Mutating a minibinder against Shigella flexneri acyl-CoA thioester hydrolase YbgC

The target was YbgC from Shigella flexneri: MNTTLFRWPVRVYYEDTDAGGVVYHASYVAFYERARTEMLRHHHFSQQALMAERVAFVVRKMTVEYYAPARLDDMLEIQTEITSMRGTSLVFTQRIVNAENTLLNEAEVLVVCVDPLKMKPRALPKSIVAEFKQ

The starting minibinder was: SKLKKKMKELEKVFTDKQKKVFKIFKNIIEAALKAFPGVSREDVEDELMKRIKKVAEENPDWEFVDDLYELIDDLEDELEEREKEEKKKKQ

Here is the predicted structure of the unmutated complex.
Amino acid sequence: MNTTLFRWPVRVYYEDTDAGGVVYHASYVAFYERARTEMLRHHHFSQQALMAERVAFVVRKMTVEYYAPARLDDMLEIQTEITSMRGTSLVFTQRIVNAENTLLNEAEVLVVCVDPLKMKPRALPKSIVAEFKQ
Amino acid sequence: SKLKKKMKELEKVFTDKQKKVFKIFKNIIEAALKAFPGVSREDVEDELMKRIKKVAEENPDWEFVDDLYELIDDLEDELEEREKEEKKKKQ
């Protein structure tokens, strides 16, 4: 199975950093979320389109490995691919590299497709399954 | 069948409450496998989807709900394969 690697640029701003200009550990989680959002948008699944179909994704589990710090004004590349699909869930595998292509961070993110009005699991839309299983 | 084997393995890890809910799904799936091609794939899927939506509304265990949705996908795959084999025999 060929998975398409999606790449998203992020500049580190002051708001992303703690003392000394090092990226705060929780900021990486936000970078990963932005990248997943932009990957779905790229494939024509904007948040507005998903809400119209009563689809939202909630993170159920996330594991993050911190190898080396990102710093103020770094240009990062967030790399995202979908590595698993089940009836109601997706697994994203994500990585963050710097301009020198050094691996700084990686994550596995288990998300569940829910009906946002009821906050209960629902089937992955067939359109999403068709787009990403090929 | 692979689907029947999968249902047996899943049932081993279900709670007693989950087993009661699962029995309804198991009976429908097994009846569909036995009666196919004498039943509509769409009718079987519609019945199962209707029931699983109610289970999702009432059941706090999202993993159990995910397991039920996965079994519906597996059933659809098996019935689709049987449909292809039936078309080969008519040539």
């Amino acid at each position: 199975m060929n998975t398409t690697l999606f790449r998203w640029p992020v500049r580190v701003y002051y708001e992303d950093t703690d003392a000394g200009g090092v990226v705060y550990h929780a900021s990486y989680v936000a970078f990963y979320e932005r990248a997943r959002t932009e990957m779905l948008r790229h494939h024509h699944f904007s948040q507005q389109a998903l809400m119209a179909e009563r689809v939202a994704f909630v993170v159920r589990k996330m594991t993050v490995e911190y190898y080396a710090p990102a710093r103020l004004d770094d240009m990062l590349e967030i790399q995202t691919e979908i590595t698993s699909m089940r009836g109601t869930s997706l697994v994203f595998t994500q990585r963050i590299v710097n301009a020198e292509n050094t691996l700084l961070n990686e994550a596995e993110v288990l998300v569940v497709c829910v009906d946002p009005l009821k906050m209960k699991p629902r089937a992955l839309p067939k359109s999403i399954v068709a787009e990403f299983k090929q | 069948s692979k689907l029947k084997k999968k249902m047996k393995e899943l049932e081993k890890v279900f709670t007693d409450k989950q087993k009661k809910v699962f029995k309804i799904f198991k009976n429908i799936i097994e009846a569909a496998l036995k009666a196919f091609p004498g039943v509509s794939r769409e009718d079987v899927e519609d019945e199962l989807m209707k029931r699983i939506k109610k289970v999702a509304e009432e059941n706090p265990d999202w993993e159990f709900v995910d397991d039920l949705y996965e079994l519906i996908d597996d059933l659809e795959d098996e019935l689709e394969e049987r449909e292809k084999e039936e078309k080969k025999k008519k040539q």

All structures and outcomes here were computed predictions, and none was checked by experiment.

The first design changed E to K at position 45, in the binder's third helix, where the glutamate had formed a salt bridge with target K126. By prediction, this variant probably bound less strongly, so the starting sequence remained the baseline. No reliable binding pose emerged. The likely problem was that the mutation put a positive charge opposite a target lysine, turning attraction into repulsion.

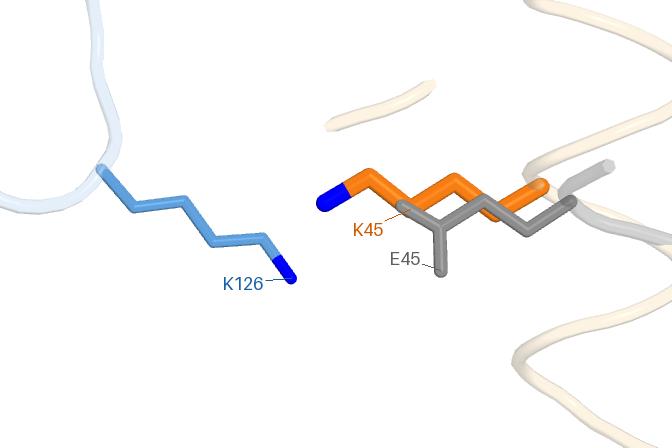
E to K at position 45, with the old side chain in gray, the new one in orange and target K126 in blue. Each close-up shows one of several predicted models, with close polar atoms joined by dashes; a bond that most other predictions lack is treated as absent in the text.

Next came E to M at position 63, in the fourth helix, where the glutamate had paired with target R60. Scoring suggested far poorer binding, and the mutation was dropped. The binder's placement became uncertain. Methionine cannot form a salt bridge, so it may have left the arginine without a partner.

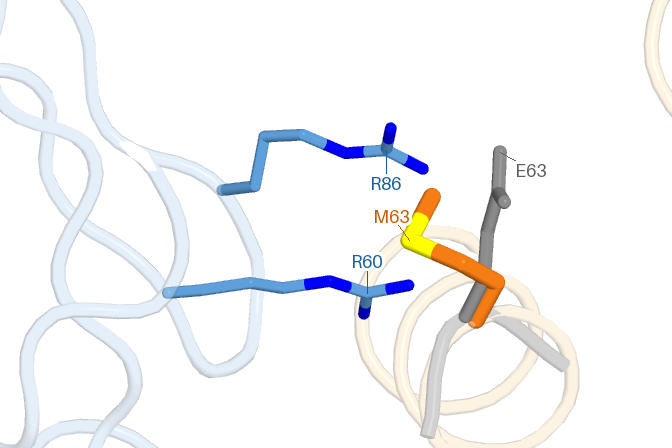
E to M at position 63, shown with target R60 and R86.

Another design combined W to F at position 62, E to Y at 63, D to Q at 67 and E to F at 70, all in the fourth helix. The tryptophan had rested against target V58, V112, V114 and P121. The acids had engaged target R60, R86 and the G87 backbone, respectively. Predicted affinity declined, and the baseline stood. The new contacts were unclear, but a smaller aromatic ring and the loss of acids facing arginines could both have contributed.

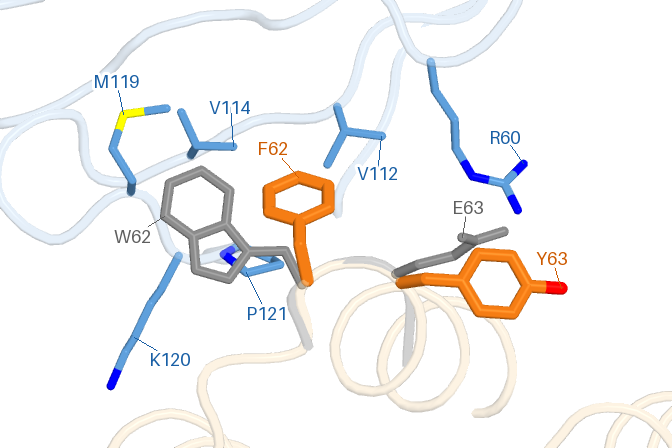
W to F at 62 and E to Y at 63, with the old binder overlaid on the new pose near target R60, V112, V114 and P121.

W to K at position 62 was then paired with D to Q at 67, changing the tryptophan on the target's valine-rich patch and an aspartate paired with target R86. This combination worsened modelled binding and was set aside. It gave no dependable pose. Lysine is costly to bury against valines and glutamine lacks aspartate's charge, so either might have been responsible.

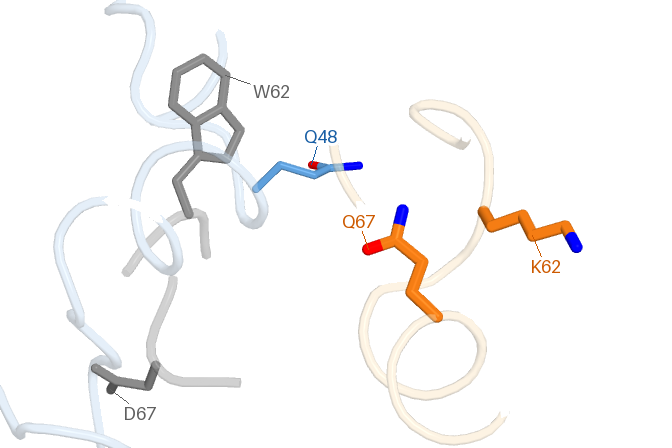
W to K at 62 and D to Q at 67, with the old binder overlaid on the new pose and target Q48 shown.

The next mutation was E to Q at position 70, whose glutamate had hydrogen-bonded to the backbone of target G87. This variant was predicted to bind more strongly and became the baseline. The glutamine kept the hydrogen bond and also lay against target R86. That added packing may explain the gain, and the backbone bond evidently did not require a charge.

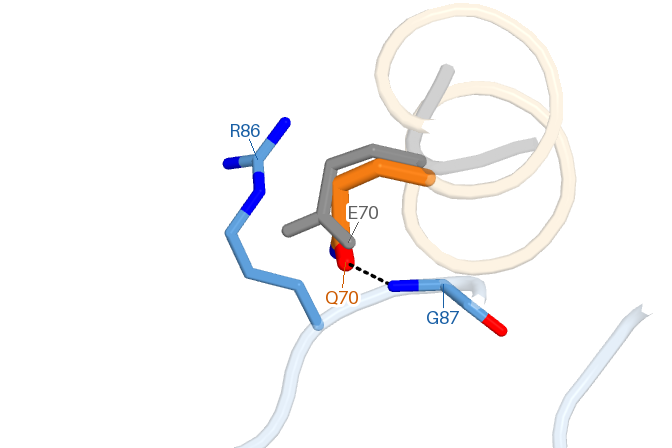
E to Q at position 70, beside target R86 and G87.

On that background came D to T at position 66, in the fourth helix. The aspartate had packed and formed a salt bridge with target R86, while hydrogen-bonding to the backbone and side chain of target T88. Scoring pointed to much poorer binding, so the aspartate stayed. The complex could not be modelled with confidence. Threonine's neutral hydroxyl presumably could not replace a carboxylate that both paired with a charge and accepted hydrogen bonds.

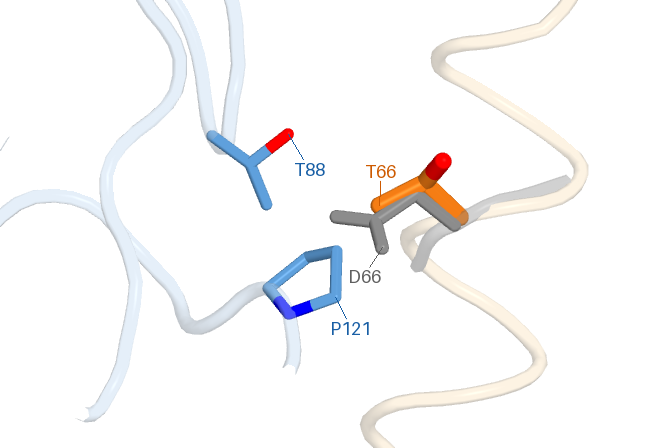
D to T at position 66, with the old binder superimposed on the new pose near target T88 and P121.

The following design made I to A at position 52, E to D at 57, V to I at 65 and Q back to E at 70. In the binder's third helix, I52 had no consistent target contact and E57 had paired with target K118. In the fourth, V65 had touched target P121, and the glutamine had engaged target R86 and G87. Computed affinity improved, and all four mutations entered the baseline.

Each position kept the same contacts, with the restored glutamate now also lying against target R86. The larger isoleucine might have fitted the target's proline more snugly, but the contacts did not explain the gain, and no single mutation could be credited.

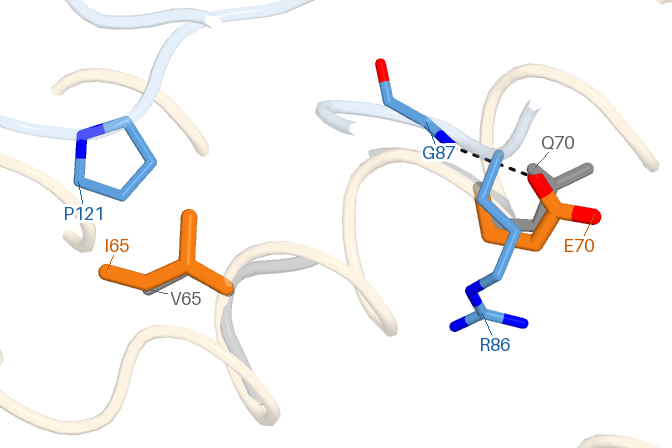
Q to E at 70 and V to I at 65, with target R86, G87 and P121.

Then came V to I at position 39, a binder loop residue with no regular contact with the target. It left predicted binding about the same and was not kept. The isoleucine made no lasting contact either, which plausibly explains the small effect. Elsewhere, binder E63 gained packing and a salt bridge with target R60, without a clear benefit.

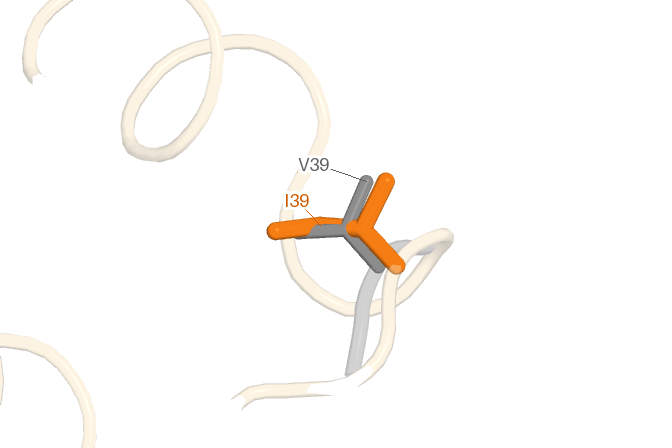
V to I at position 39, with no target residue near enough to show.

D back to E at position 57 was combined with E to D at 63. In the baseline, binder D57 had paired with target K118, while binder E63 only grazed target R60. This variant was expected to bind slightly more strongly and became the new baseline. The longer glutamate at 57 kept its salt bridge and added packing against the lysine, and the aspartate at 63 formed a salt bridge with the arginine. Both swaps preserved charge, suggesting that side-chain reach mattered at one or both sites.

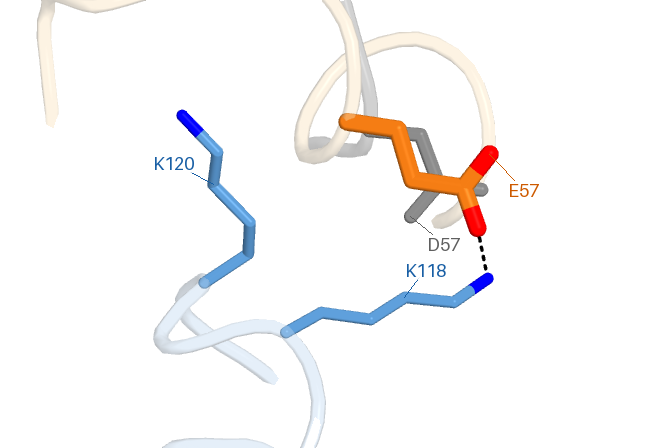
D to E at position 57, with target K118 and K120.

The next design carried E to I at position 45, D to E at 63, I to N at 65 and E to Q at 70. The first two residues had formed salt bridges with target K126 and R60, the isoleucine had sat against target P121, and the glutamate at 70 had contacted target R86 and G87. Scoring suggested far poorer binding, and the baseline was unchanged. No trustworthy pose was found. Because binder E63 and Q70 had appeared in earlier baselines, the likelier causes were the lost charge at 45 and a polar amide at the hydrophobic 65 site.

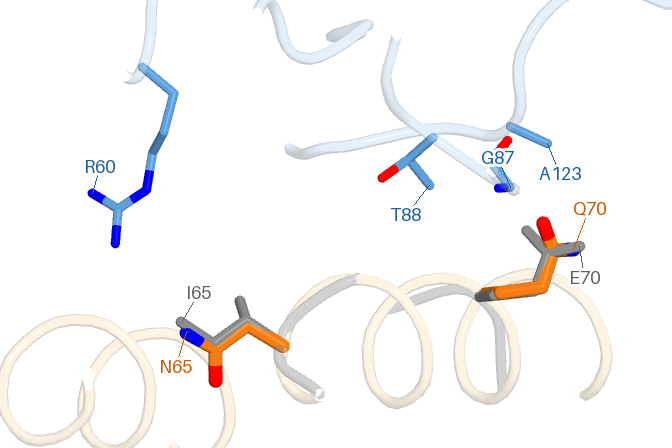
E to Q at 70 and I to N at 65, with the old binder overlaid on the new pose near target R60, G87, T88 and A123.

Another set comprised W to Y at position 62, D to W at 63, D to Q at 66 and D to S at 73. The tryptophan had covered the target's hydrophobic patch and touched its R60, which also paired with binder D63. Binder D66 had held target R86, G87 and T88, while binder D73 only brushed that glycine. Predicted affinity fell sharply, and none of these was retained. The binding geometry was uncertain, but losing the carboxylate at 66 had already been costly alone and may have been enough here.

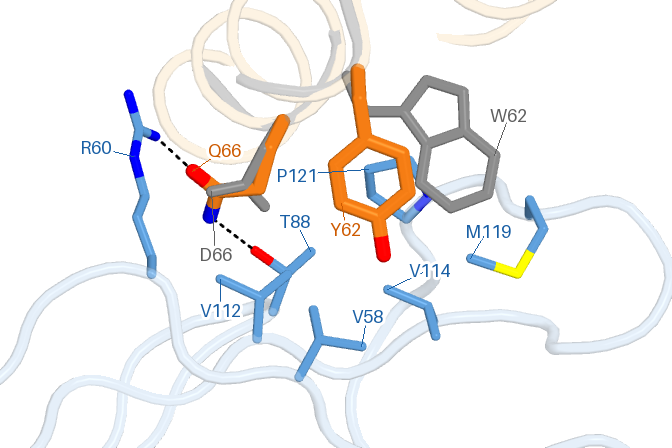
W to Y at 62 and D to Q at 66, with the old binder superimposed on the new pose near target V58, R60, T88, V112, V114 and P121.

D to Y at position 67 came with E to Y at 70. Both acids had contacted target R86, and the glutamate had also bonded to the target's G87 backbone. The pair greatly worsened modelled binding and was discarded. Where the tyrosines would sit was unresolved. Their bulk may have crowded this target loop, and they removed negative charge beside its arginine.

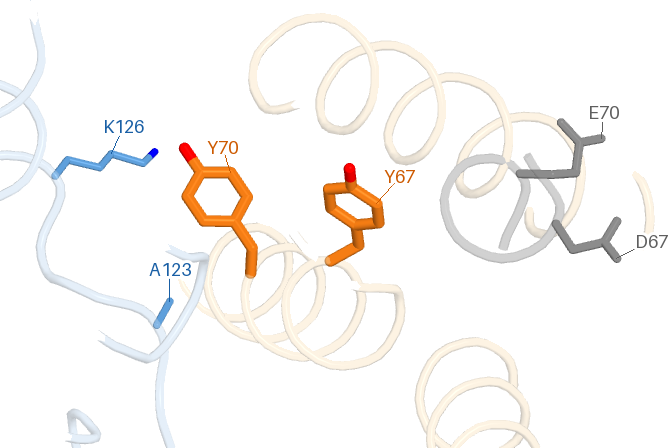
E to Y at 70 and D to Y at 67, with the old binder overlaid on the new pose near target A123 and K126.

A to D at position 56 changed a third-helix alanine that had made only glancing contact with target K120 and P121. The variant was predicted to bind far less strongly, so the alanine stayed. There was no reliable pose to explain this. Despite the nearby lysine, the site may have been too tight or too shielded from water for a charged side chain.

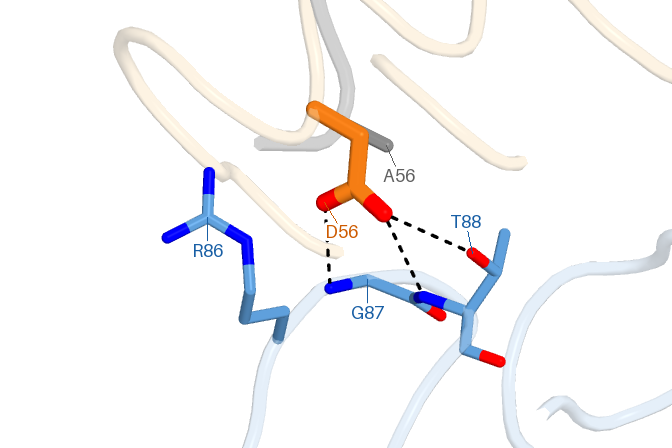
A to D at position 56, with the old binder superimposed on the new pose near target R86, G87 and T88.

Next were M to V at position 49, E to Q at 57, W to E at 62 and Y to V at 69. The third-helix methionine had touched target A123, the glutamate had paired with target K118, and the tryptophan had covered the hydrophobic patch. The fourth-helix tyrosine had lain across target G87, T88, R122 and A123. Scoring indicated much poorer binding, and the baseline held. New contacts could not be assigned. Shrinking the packing residues, losing a salt bridge and facing valines with an acid were all plausible contributors.

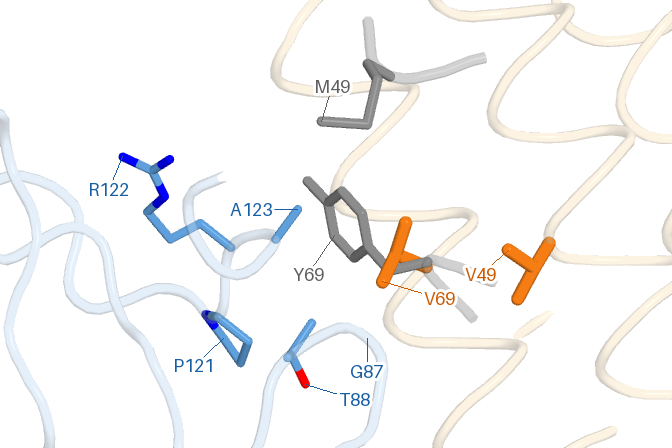
Y to V at 69 and M to V at 49, with target G87, T88, P121, R122 and A123.

D to Y at position 63 was paired with D to W at 66. These aspartates had engaged target R60 and the target loop from R86 to T88, respectively. Computed affinity declined steeply, and both aspartates were kept. The binder had no well-defined placement. The result echoed the single mutations at these sites, suggesting that lost charge mattered, perhaps compounded by aromatic bulk.

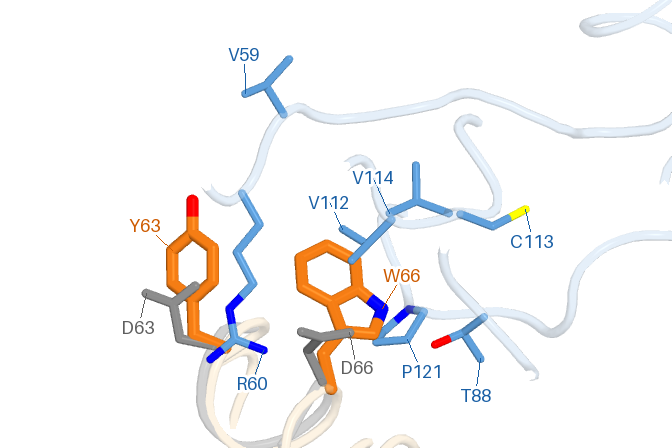
D to W at 66 and D to Y at 63, with the old binder overlaid on the new pose near target R60, T88, V112, V114 and P121.

Another design made K to R at position 17, D to P at 63, D to I at 67 and E to Q at 70. The second-helix lysine had no consistent target contact, the aspartates had paired with target R60 and R86, and the glutamate had touched target R86 and G87. Together they made predicted binding much worse and were not carried forward. The pose was unreliable. Removing the salt bridges was a likely cause, and proline may also have disturbed the fourth helix.

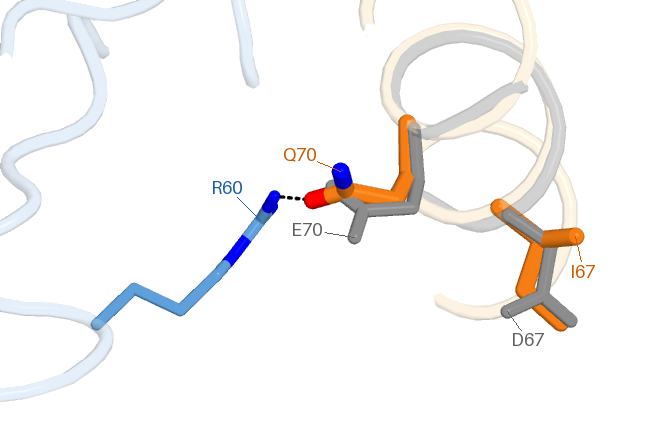
E to Q at 70 and D to I at 67, with the old binder superimposed on the new pose and target R60 shown.

E to Y at position 57 was combined with W to L at 62, D to Y at 66 and Y to I at 69. The acids had engaged target K118 and the target's R86 loop, while the aromatics had covered the hydrophobic patch and the target surface around T88 and A123. This variant was expected to bind far less strongly, leaving the baseline in place. No convincing pose emerged. It probably suffered from losing both charge pairing and broad ring surfaces, though their effects could not be separated.

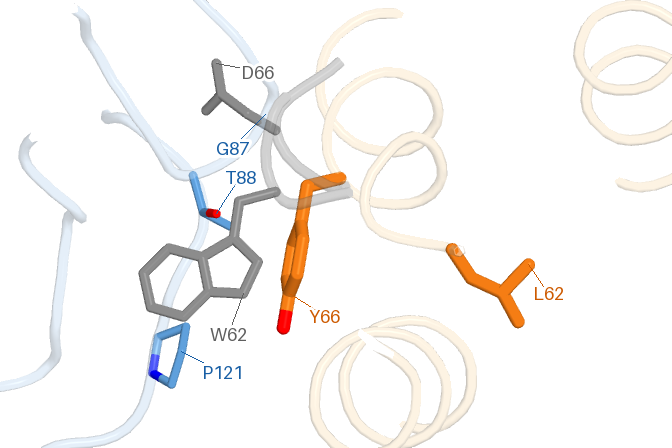
D to Y at 66 and W to L at 62, with the old binder overlaid on the new pose near target G87, T88 and P121.

The best design overall was the baseline formed by D to E at 57 and E to D at 63: SKLKKKMKELEKVFTDKQKKVFKIFKNIIEAALKAFPGVSREDVEDELMKRAKKVAEENPDWDFIDDLYELIDDLEDELEEREKEEKKKKQ

After the reversions at 57 and 70, it differed from the start only by I to A at 52, E to D at 63 and V to I at 65. It was predicted to bind far better than the starting design, with moderate confidence in the modelled interface.

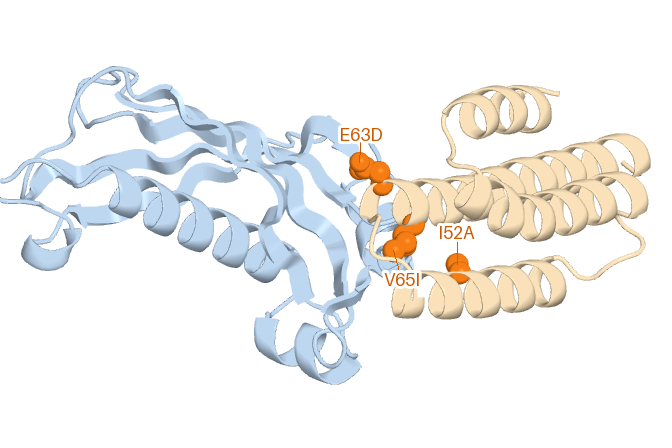
The final complex, with the target in pale blue, the binder in pale orange and side chains that differ from the start as orange spheres.

Overall, the predictions favored a hydrophobic center surrounded by acids. In the center, binder W62 covered target V58, V112, V114 and P121, binder I65 supported the proline contact, and binder Y69 and M49 packed around target A123. Positions 62 and 69 appeared to suit large aromatics and 65 a branched hydrophobic residue, although they were only ever changed alongside other positions.

The clearest preferences were for an aspartate at binder position 66, facing target R86 to T88, and an acid at 63, facing target R60. Acids at binder positions 45, 57 and 67 complemented target K126, K118 and R86, on less direct or less certain evidence. Binder position 70 accepted either glutamate or glutamine for its bond to the target's G87 backbone. The predictions argued against neutral replacements at 63 or 66, tyrosines at 67 and 70 together, an aspartate in place of the small alanine at 56, and probably a positive charge at 45.